The target is a CENP-V/GFA domain-containing protein from Desulfuromonadales.

Target sequence: MEGHFTGSCHCGEVAFEINGKVLNVVNCHCSICRKANGGVFSSFAVVPEEIFTVVKGGDSLTRYAMSDKGEKNFCSVCGAPVFNRNKLYPGIAVVPLGCFEEPARLTPQADIFCADRLPWVTPYGGSNCYDQGFDG

Starting nanobody binder, numbered sequentially rather than by an antibody scheme: QVQLQESGGGLVQAGGSLRLSCAASGTIPSIDMMGWYRQAPGKEREFVATIFETGTAYYADSVKGRFTISRDNAKNTVYLQMNSLKPEDTAVYYCAVFDYTGAMRAYWGQGTQVTVSS

Predicted complex (target, then binder):
Amino acid sequence: MEGHFTGSCHCGEVAFEINGKVLNVVNCHCSICRKANGGVFSSFAVVPEEIFTVVKGGDSLTRYAMSDKGEKNFCSVCGAPVFNRNKLYPGIAVVPLGCFEEPARLTPQADIFCADRLPWVTPYGGSNCYDQGFDG
Amino acid sequence: QVQLQESGGGLVQAGGSLRLSCAASGTIPSIDMMGWYRQAPGKEREFVATIFETGTAYYADSVKGRFTISRDNAKNTVYLQMNSLKPEDTAVYYCAVFDYTGAMRAYWGQGTQVTVSS
């Protein structure tokens, strides 16, 4: 998905811009994402950091280390998550779909970590519901 | 289905150089990022360097300035030029290919040993 995309936290204090190719959009059902974001699954865009720019409010981001590898970045004013990184996969930012100005332009292509999926949640992709992430 | 063939490892004296290469073959829907990871005995696998299809590269702090990653998109091959090698660089080096489409898949090589003697 190639284009110009913009987004922000809920209060607008933190804003970002994406210019280029979004590599994927996925629904993640893992328990870590559920607790980190407070939802029953998380929809996010997989974005190369080179095309992802925080254009406003970088000083208002709070970083939380979820593990020795993963970090969550959220707005210090309103609490909305804005992006995550993982040290094992540098150069990738994971951006919650709900932060985009026009989230309908970004269609989930797959559901991952479906082994952890809540039984009353219907996967978007149907047959593309994978029990694990990268490992299949 | 997917095969990653690493080469270029070996024994070298501290301060020396090695060049690793890895060719990807088989059916891969997309090769978005290629890279090198390493694992020393008794340690977890750690990130060394990655490079996107665009040529943008990322390095672990411990190798920045000494190692250079590059790729040949036509050959689906990634290279790691390792200069100013230190005993701390001794590890098995793994080639990795990342396909971020669909389910998102990582493919790993068998590894090649790099040993740096003092």
């Amino acid at each position: 998905m190639e284009g110009h995309f913009t987004g922000s936290c809920h209060c607008g204090e933190v804003a970002f811009e994406i210019n280029g190719k979004v590599l994927n959009v996925v629904n993640c059902h893992c328990s870590i994402c559920r607790k980190a974001n407070g939802g029953v699954f998380s929809s996010f865009a997989v974005v190369p950091e080179e095309i992802f720019t925080v254009v406003k409010g970088g000083d208002s981001l709070t970083r939380y280390a979820m593990s020795d590898k993963g970090e969550k970045n959220f707005c210090s004013v309103c609490g909305a998550p804005v992006f995550n990184r993982n040290k094992l996969y540098p150069g990738i930012a994971v951006v919650p779909l709900g932060c985009f100005e026009e989230p309908a332009r970004l269609t989930p292509q797959a559901d991952i970590f479906c082994a952890d999926r809540l039984p009353w949640v219907t996967p978007y992709g149907g047959s593309n519901c994978y029990d694990q992430g990268f490992d299949g | 289905q997917v095969q990653l063939q690493e080469s270029g490892g070996g024994l070298v004296q501290a301060g020396g150089s090695l060049r690793l290469s890895c060719a990807a073959s088989g059916t891969i829907p997309s090769i978005d990022m290629m890279g090198w990871y390493r694992q020393a005995p008794g340690k977890e696998r750690e990130f060394v360097a990655t490079i996107f299809e665009t040529g943008t590269a990322y390095y672990a702090d411990s190798v920045k300035g000494r190692f250079t990653i590059s790729r040949d998109n036509a050959k689906n091959t990634v290279y790691l030029q390792m200069n100013s090698l230190k005993p701390e660089d001794t590890a098995v080096y793994y080639c990795a290919v990342f396909d971020y489409t669909g389910a998102m898949r990582a493919y790993w090589g068998q590894g090649t040993q790099v040993t740096v003697s003092s």

All structures and effects on binding described here are computed predictions, and none comes from a laboratory measurement.

The first step introduces G102T and A103P into the binder's CDR3, and the pair is predicted to be helpful. Glycine 102 hydrogen-bonds to target N24 through its backbone, and threonine also bonds to that residue. Proline keeps the alanine's contact with target Y130 and adds D135. Nearby, binder T101 gains a backbone hydrogen bond to target N24, while binder M104 reaches target I112 and bonds backbone to backbone with D135. The less flexible residues may hold the loop in a useful shape. Both mutations enter the incumbent, the best design so far and the basis of the next step.

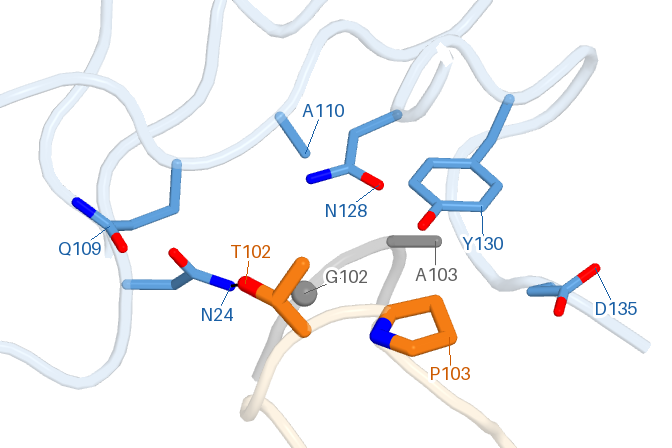
G102T and A103P beside target N24, Y130 and D135, with old side chains gray, new ones orange and target residues blue. These views use one predicted model apiece and draw its polar contacts as dashes; the text follows the consensus of the predictions, so the two can differ.

T54Y with Y58S, in CDR2, is strongly disfavored by the calculation. Threonine 54 touches and hydrogen-bonds to target E50, whereas tyrosine finds no lasting partner. The ring at 58 lies against target P90 and G91, which serine hardly reaches. Either loss could account for the result, and the incumbent stands.

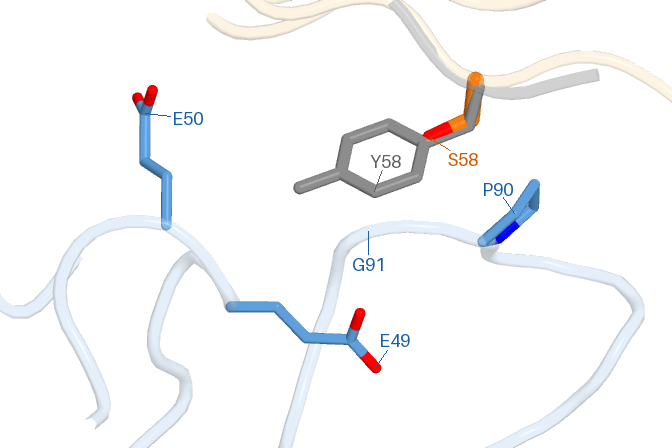
Y58S near target E50, P90 and G91.

The next step combines T50I, Y58E and R105F and is predicted to be very harmful. Isoleucine meets target P90 more fully than threonine does, but glutamate 58 gives up the contacts with P90 and G91. Phenylalanine 105 trades a salt bridge to target D135 for packing against N24, V46 and F134. The binder shifts, and its T54 loses the bond to target E50, so the added nonpolar contact apparently fails to repay what is displaced.

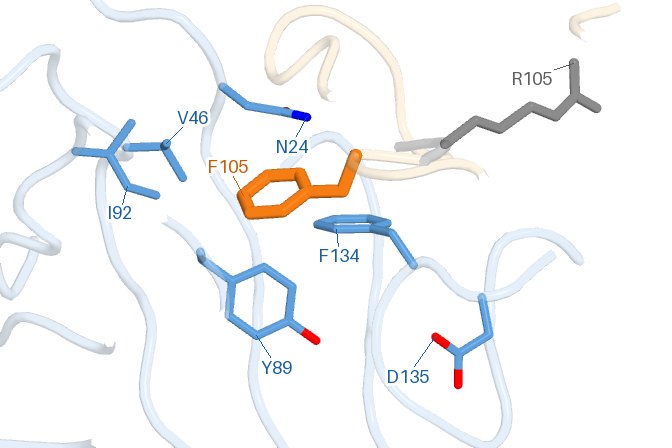
R105F among target N24, V46, F134 and D135.

The calculation heavily disfavors Y100M with M104R. In the incumbent, Y100 covers a hydrophobic patch of target L23, V46, I92 and F134, and binder M104 rests against target V26, I112 and F134. The mutant cannot be placed reliably, so its contacts are unknown. Removing a ring and bringing a charge to these nonpolar surfaces are both plausible causes.

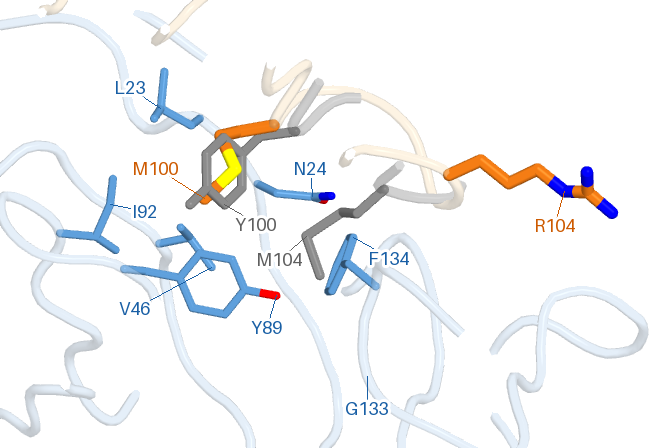
Y100M and M104R with target L23, V46, I92 and F134.

F52Y and Y100W together are predicted to be harmful. Tyrosine 52 gains a hydrogen bond to the backbone of target P90 but leaves P48. Tryptophan keeps the partners of binder Y100 and adds target Y89, which binder M33 now touches too, while binder T101 loses its bond to target N24. A larger ring may disturb the loop, though this mixture of gains and losses does not clearly explain the result.

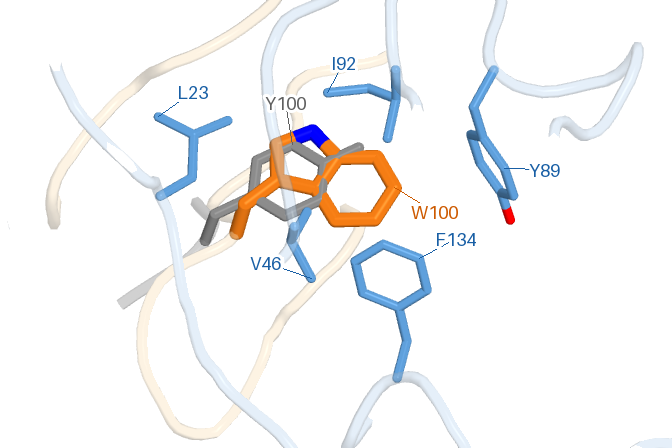
Y100W amid target L23, V46, Y89, I92 and F134.

A step placing two valines in CDR3, Y100V and P103V, is strongly disfavored. Of the target's hydrophobic patch, valine 100 reaches only L23. Valine 103 abandons target Y130 and D135 and merely grazes V26. The hydrogen bonds from binder T101 and T102 to target N24 disappear, as does that from binder M104 to target D135, suggesting that the loop's packing supports its polar contacts.

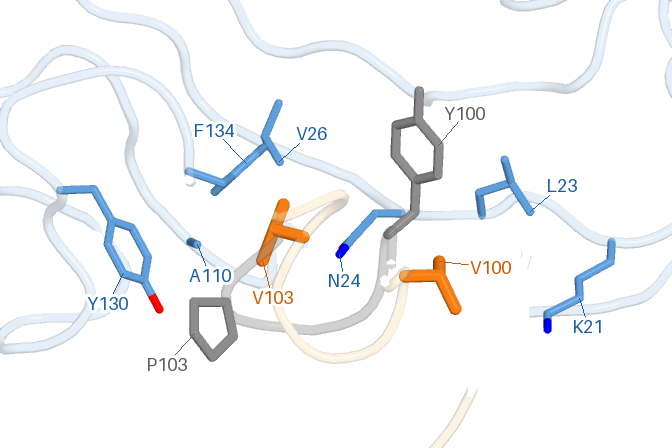
Y100V and P103V near target L23, N24, V26 and Y130.

Pairing F52Y with R105Y is predicted to do great harm. The original phenylalanine contacts target P48, G91 and I92, and the arginine forms a salt bridge with target D135. A neutral tyrosine cannot replace that charge pair, but no dependable arrangement of the complex emerges to confirm this as the cause.

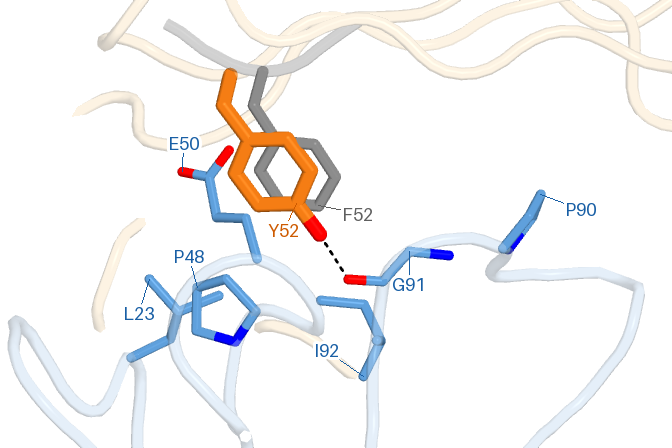
F52Y with target P48, P90, G91 and I92.

F52L, T56V and T101G, made together, are favored by the calculation. Leucine 52 exchanges the contacts with target P48, G91 and I92 for one with E50. Valine 56 still touches E50 but cannot hydrogen-bond to it, and glycine 101 retains the backbone bond to target N24, which needs no side chain. In CDR1, D32 now meets target L23, and binder M33 meets target Y89 and I92, although CDR3 gives up some packing against target D135 and V26. Smaller side chains may let CDR1 settle closer. All three mutations pass into the incumbent.

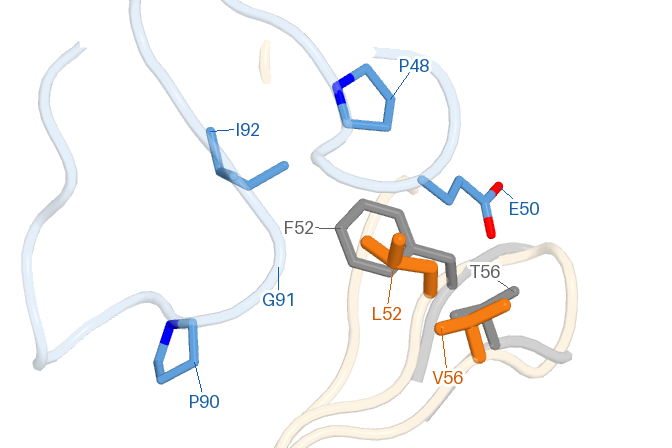
F52L and T56V beside target P48, E50, G91 and I92.

S30N with Y100F is predicted to be harmless, with no clear benefit. Neither residue at 30 holds a steady contact. Phenylalanine 100 reproduces the tyrosine's packing and its backbone bond to target N24, which suggests that the ring matters more than the hydroxyl. The incumbent is unchanged.

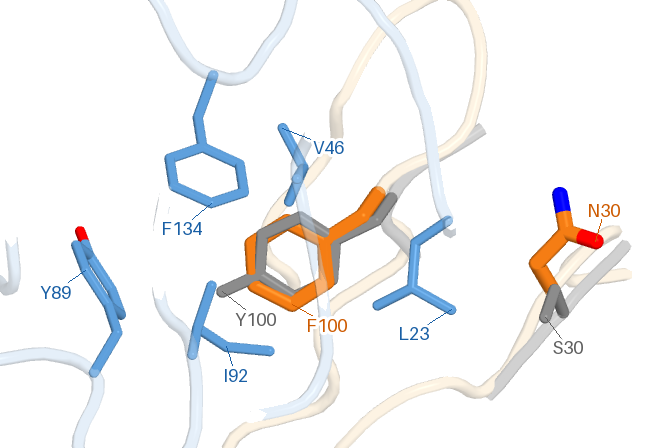
Y100F and S30N, with target L23, V46, I92 and F134.

The step carrying T54N and M104Y is disfavored by a wide margin. It alters both the threonine bonded to target E50 and the methionine lying against target I112, G133 and F134. A rigid ring may fit poorly where a flexible chain sits, but the mutant's placement is too uncertain to show which mutation is responsible.

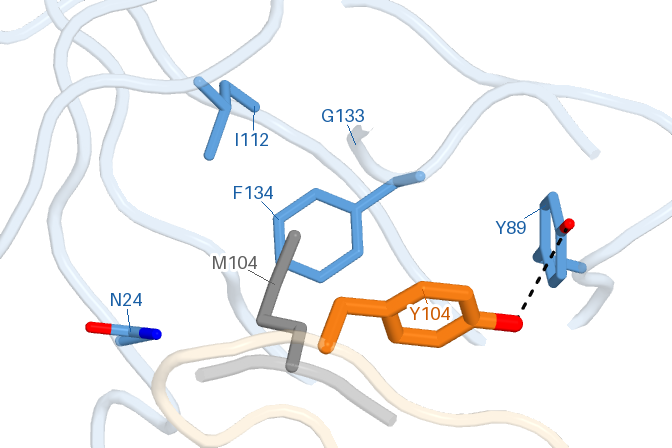
M104Y near target I112, G133 and F134.

S30N returns alongside the reversion V56T, and the prediction is that they help. Asparagine 30 only brushes target K21, where serine had no stable contact. Threonine 56 replaces the valine's packing against target E50 with a hydrogen bond. Elsewhere, binder T102 gains target Y130 and binder M104 loses target I112. A hydroxyl suits a carboxylate, so the restored bond is the likelier source of the gain, and T56V may earlier have been carried along by its companions. The incumbent takes both mutations.

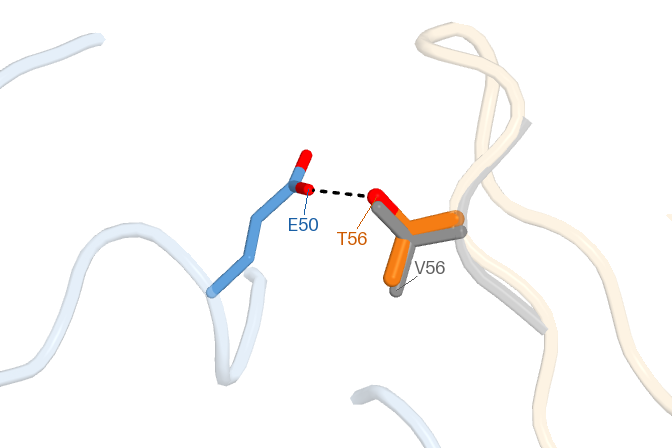
V56T beside target E50.

L52F, Y100F and T102G are jointly predicted to be very harmful. Phenylalanine 52 moves from target E50 to G91 and I92, while position 100 keeps its contacts. Glycine 102 bonds to target N24 through its backbone but lacks the threonine's packing against N128 and Y130. Binder M33 also loses target Y89 and I92, and binder T50 loses a hydrogen bond to the backbone of target P90. Since Y100F appeared tolerable before, suspicion falls on the two reversions.

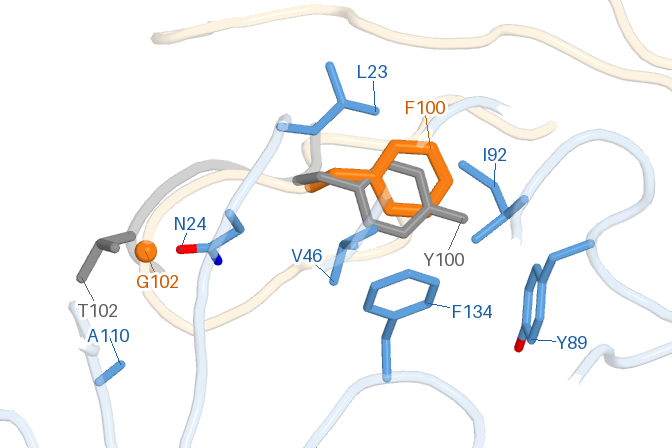
Y100F and T102G with target L23, N24, V46 and F134.

The calculation disfavors Y58N combined with Y100W. Asparagine 58 retains target P90 but not G91, and tryptophan again adds target Y89 to the tyrosine's contacts. Reduced coverage at 58 may be the cost, although neither step containing tryptophan separates its effect from its partner's.

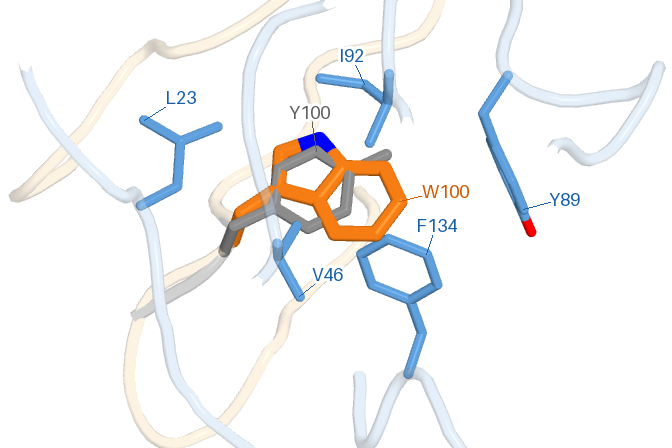
Y100W against target V46, Y89, I92 and F134.

For T50L, Y100M and G101F, the predicted harm is large. Leucine 50 touches target P90 but has no hydroxyl to bond to its backbone. Methionine 100 keeps target L23 and F134 while losing V46 and I92. Phenylalanine 101 forfeits the glycine's bond to target N24 and only skims L23, N24 and Q109. Binder D32, M33 and L52 lose contacts too, consistent with a poorer fit across all three loops.

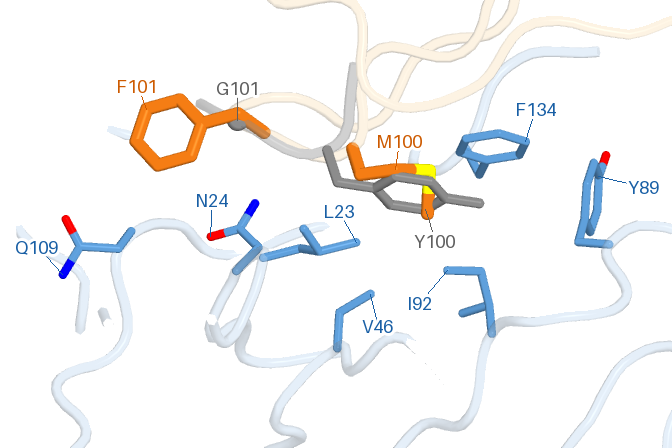
Y100M and G101F among target L23, N24, V46, I92 and Q109.

Another step, comprising T56Y, Y58L and Y100R, is sharply disfavored. The replaced residues serve target E50, the P90 and G91 surface, and the hydrophobic patch, respectively. Arginine seems ill suited to that patch, but the calculation yields no trustworthy binding geometry from which to read new contacts.

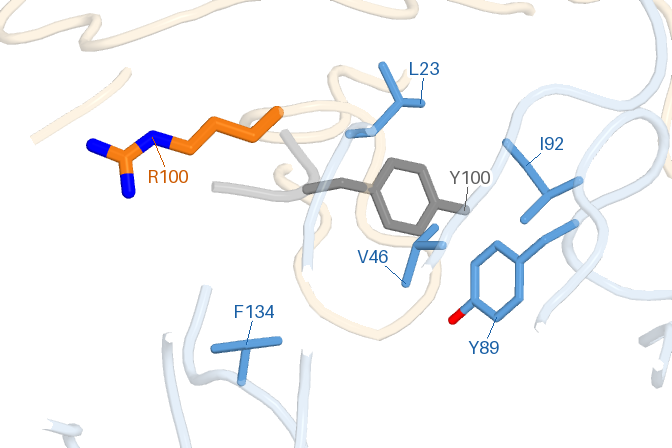
Y100R with target L23, V46, I92 and F134.

Y58L together with M104Y is predicted to be severely harmful. Leucine 58 leaves target P90 and G91 for E50. Tyrosine 104 lies against target Y89 and F134, and its backbone bond moves from D135 to F134. The binder as a whole shifts, making some new contacts but losing the packing of its M33 and the bond from its framework Y37 to the backbone of target L88. The new side chains seem to be accommodated at the expense of other parts of the interface.

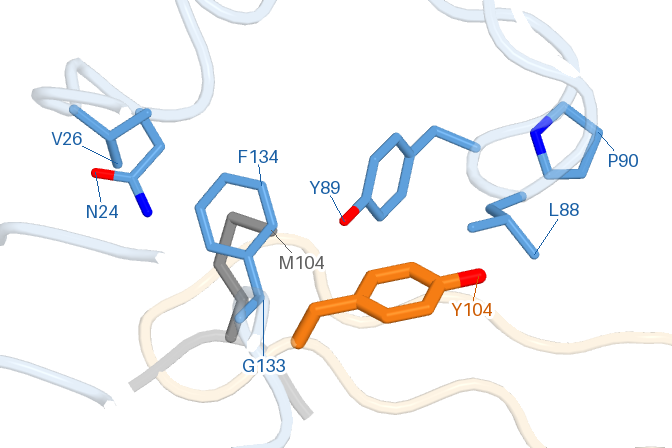
M104Y near target L88, Y89, G133 and F134.

The combination of N30M, T50L and Y58L is strongly disfavored by the calculation. Position 30 remains at the edge of contact with target K21. Leucine 50 again substitutes packing for the hydrogen bond to target P90, and leucine 58 scarcely reaches P90 and G91. CDR3 gains contacts with target D135 and I112, but binder D32, M33 and T102 each lose some packing. A poorer fit around target P90 is the most plausible explanation.

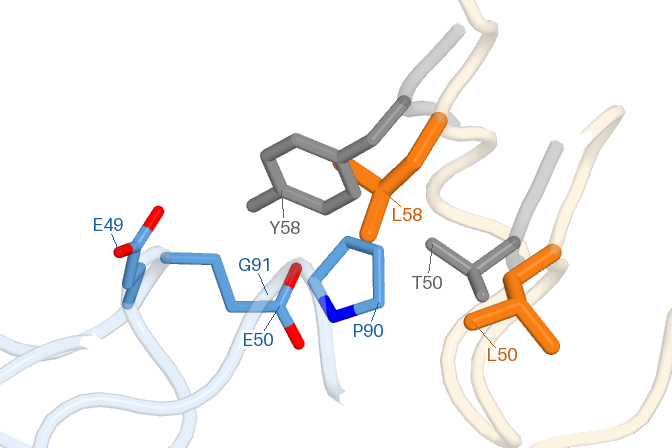
Y58L and T50L beside target E50, P90 and G91.

The best design overall is the incumbent established by S30N and V56T. It differs from the start by S30N, F52L, T101G, G102T and A103P, is strongly favored over it, and has a confidently predicted interface.

Final sequence: QVQLQESGGGLVQAGGSLRLSCAASGTIPNIDMMGWYRQAPGKEREFVATILETGTAYYADSVKGRFTISRDNAKNTVYLQMNSLKPEDTAVYYCAVFDYGTPMRAYWGQGTQVTVSS

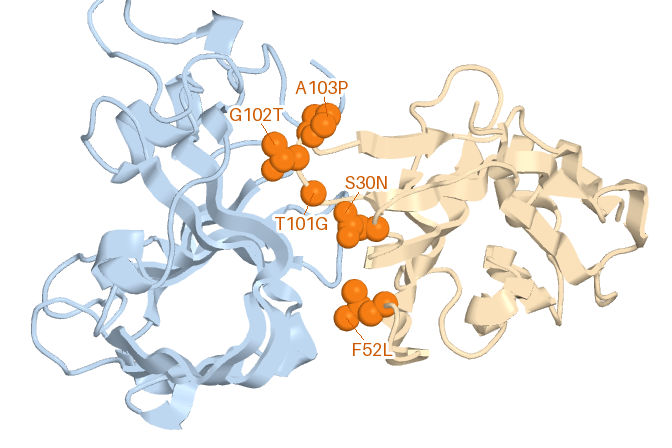
The whole final complex, with the target pale blue, the binder pale orange and side chains that differ from the start as orange spheres.

Against this target, the predictions favor a binder that covers nonpolar surfaces with rings and meets nearby polar groups with small hydrogen-bonding residues. Binder position 100 is best served by tyrosine or phenylalanine over target L23, V46, I92 and F134, and position 58 by tyrosine over target P90 and G91. Threonines suit binder 54 and 56, facing target E50, and binder 50, facing the backbone of target P90. In CDR3, the favored run of G101, T102, P103 and M104 engages target N24, Y130, F134 and D135, with binder R105 also beside D135. Leucine at binder 52 accompanies added CDR1 packing. Binder Y37, F47 and F98 contact the target's L88 to P90 stretch, but their alternatives are untested.

The predictions disfavor designs with a nonaromatic residue or tryptophan at 100, a smaller residue at 58, a branched hydrocarbon at 50, tyrosine or arginine at 104, or an aromatic residue at 105. Because every step changes several residues, these preferences are inferred from combinations. Taken together, they favor preserving ring packing and hydrogen bonds over adding bulk for the sake of new contacts.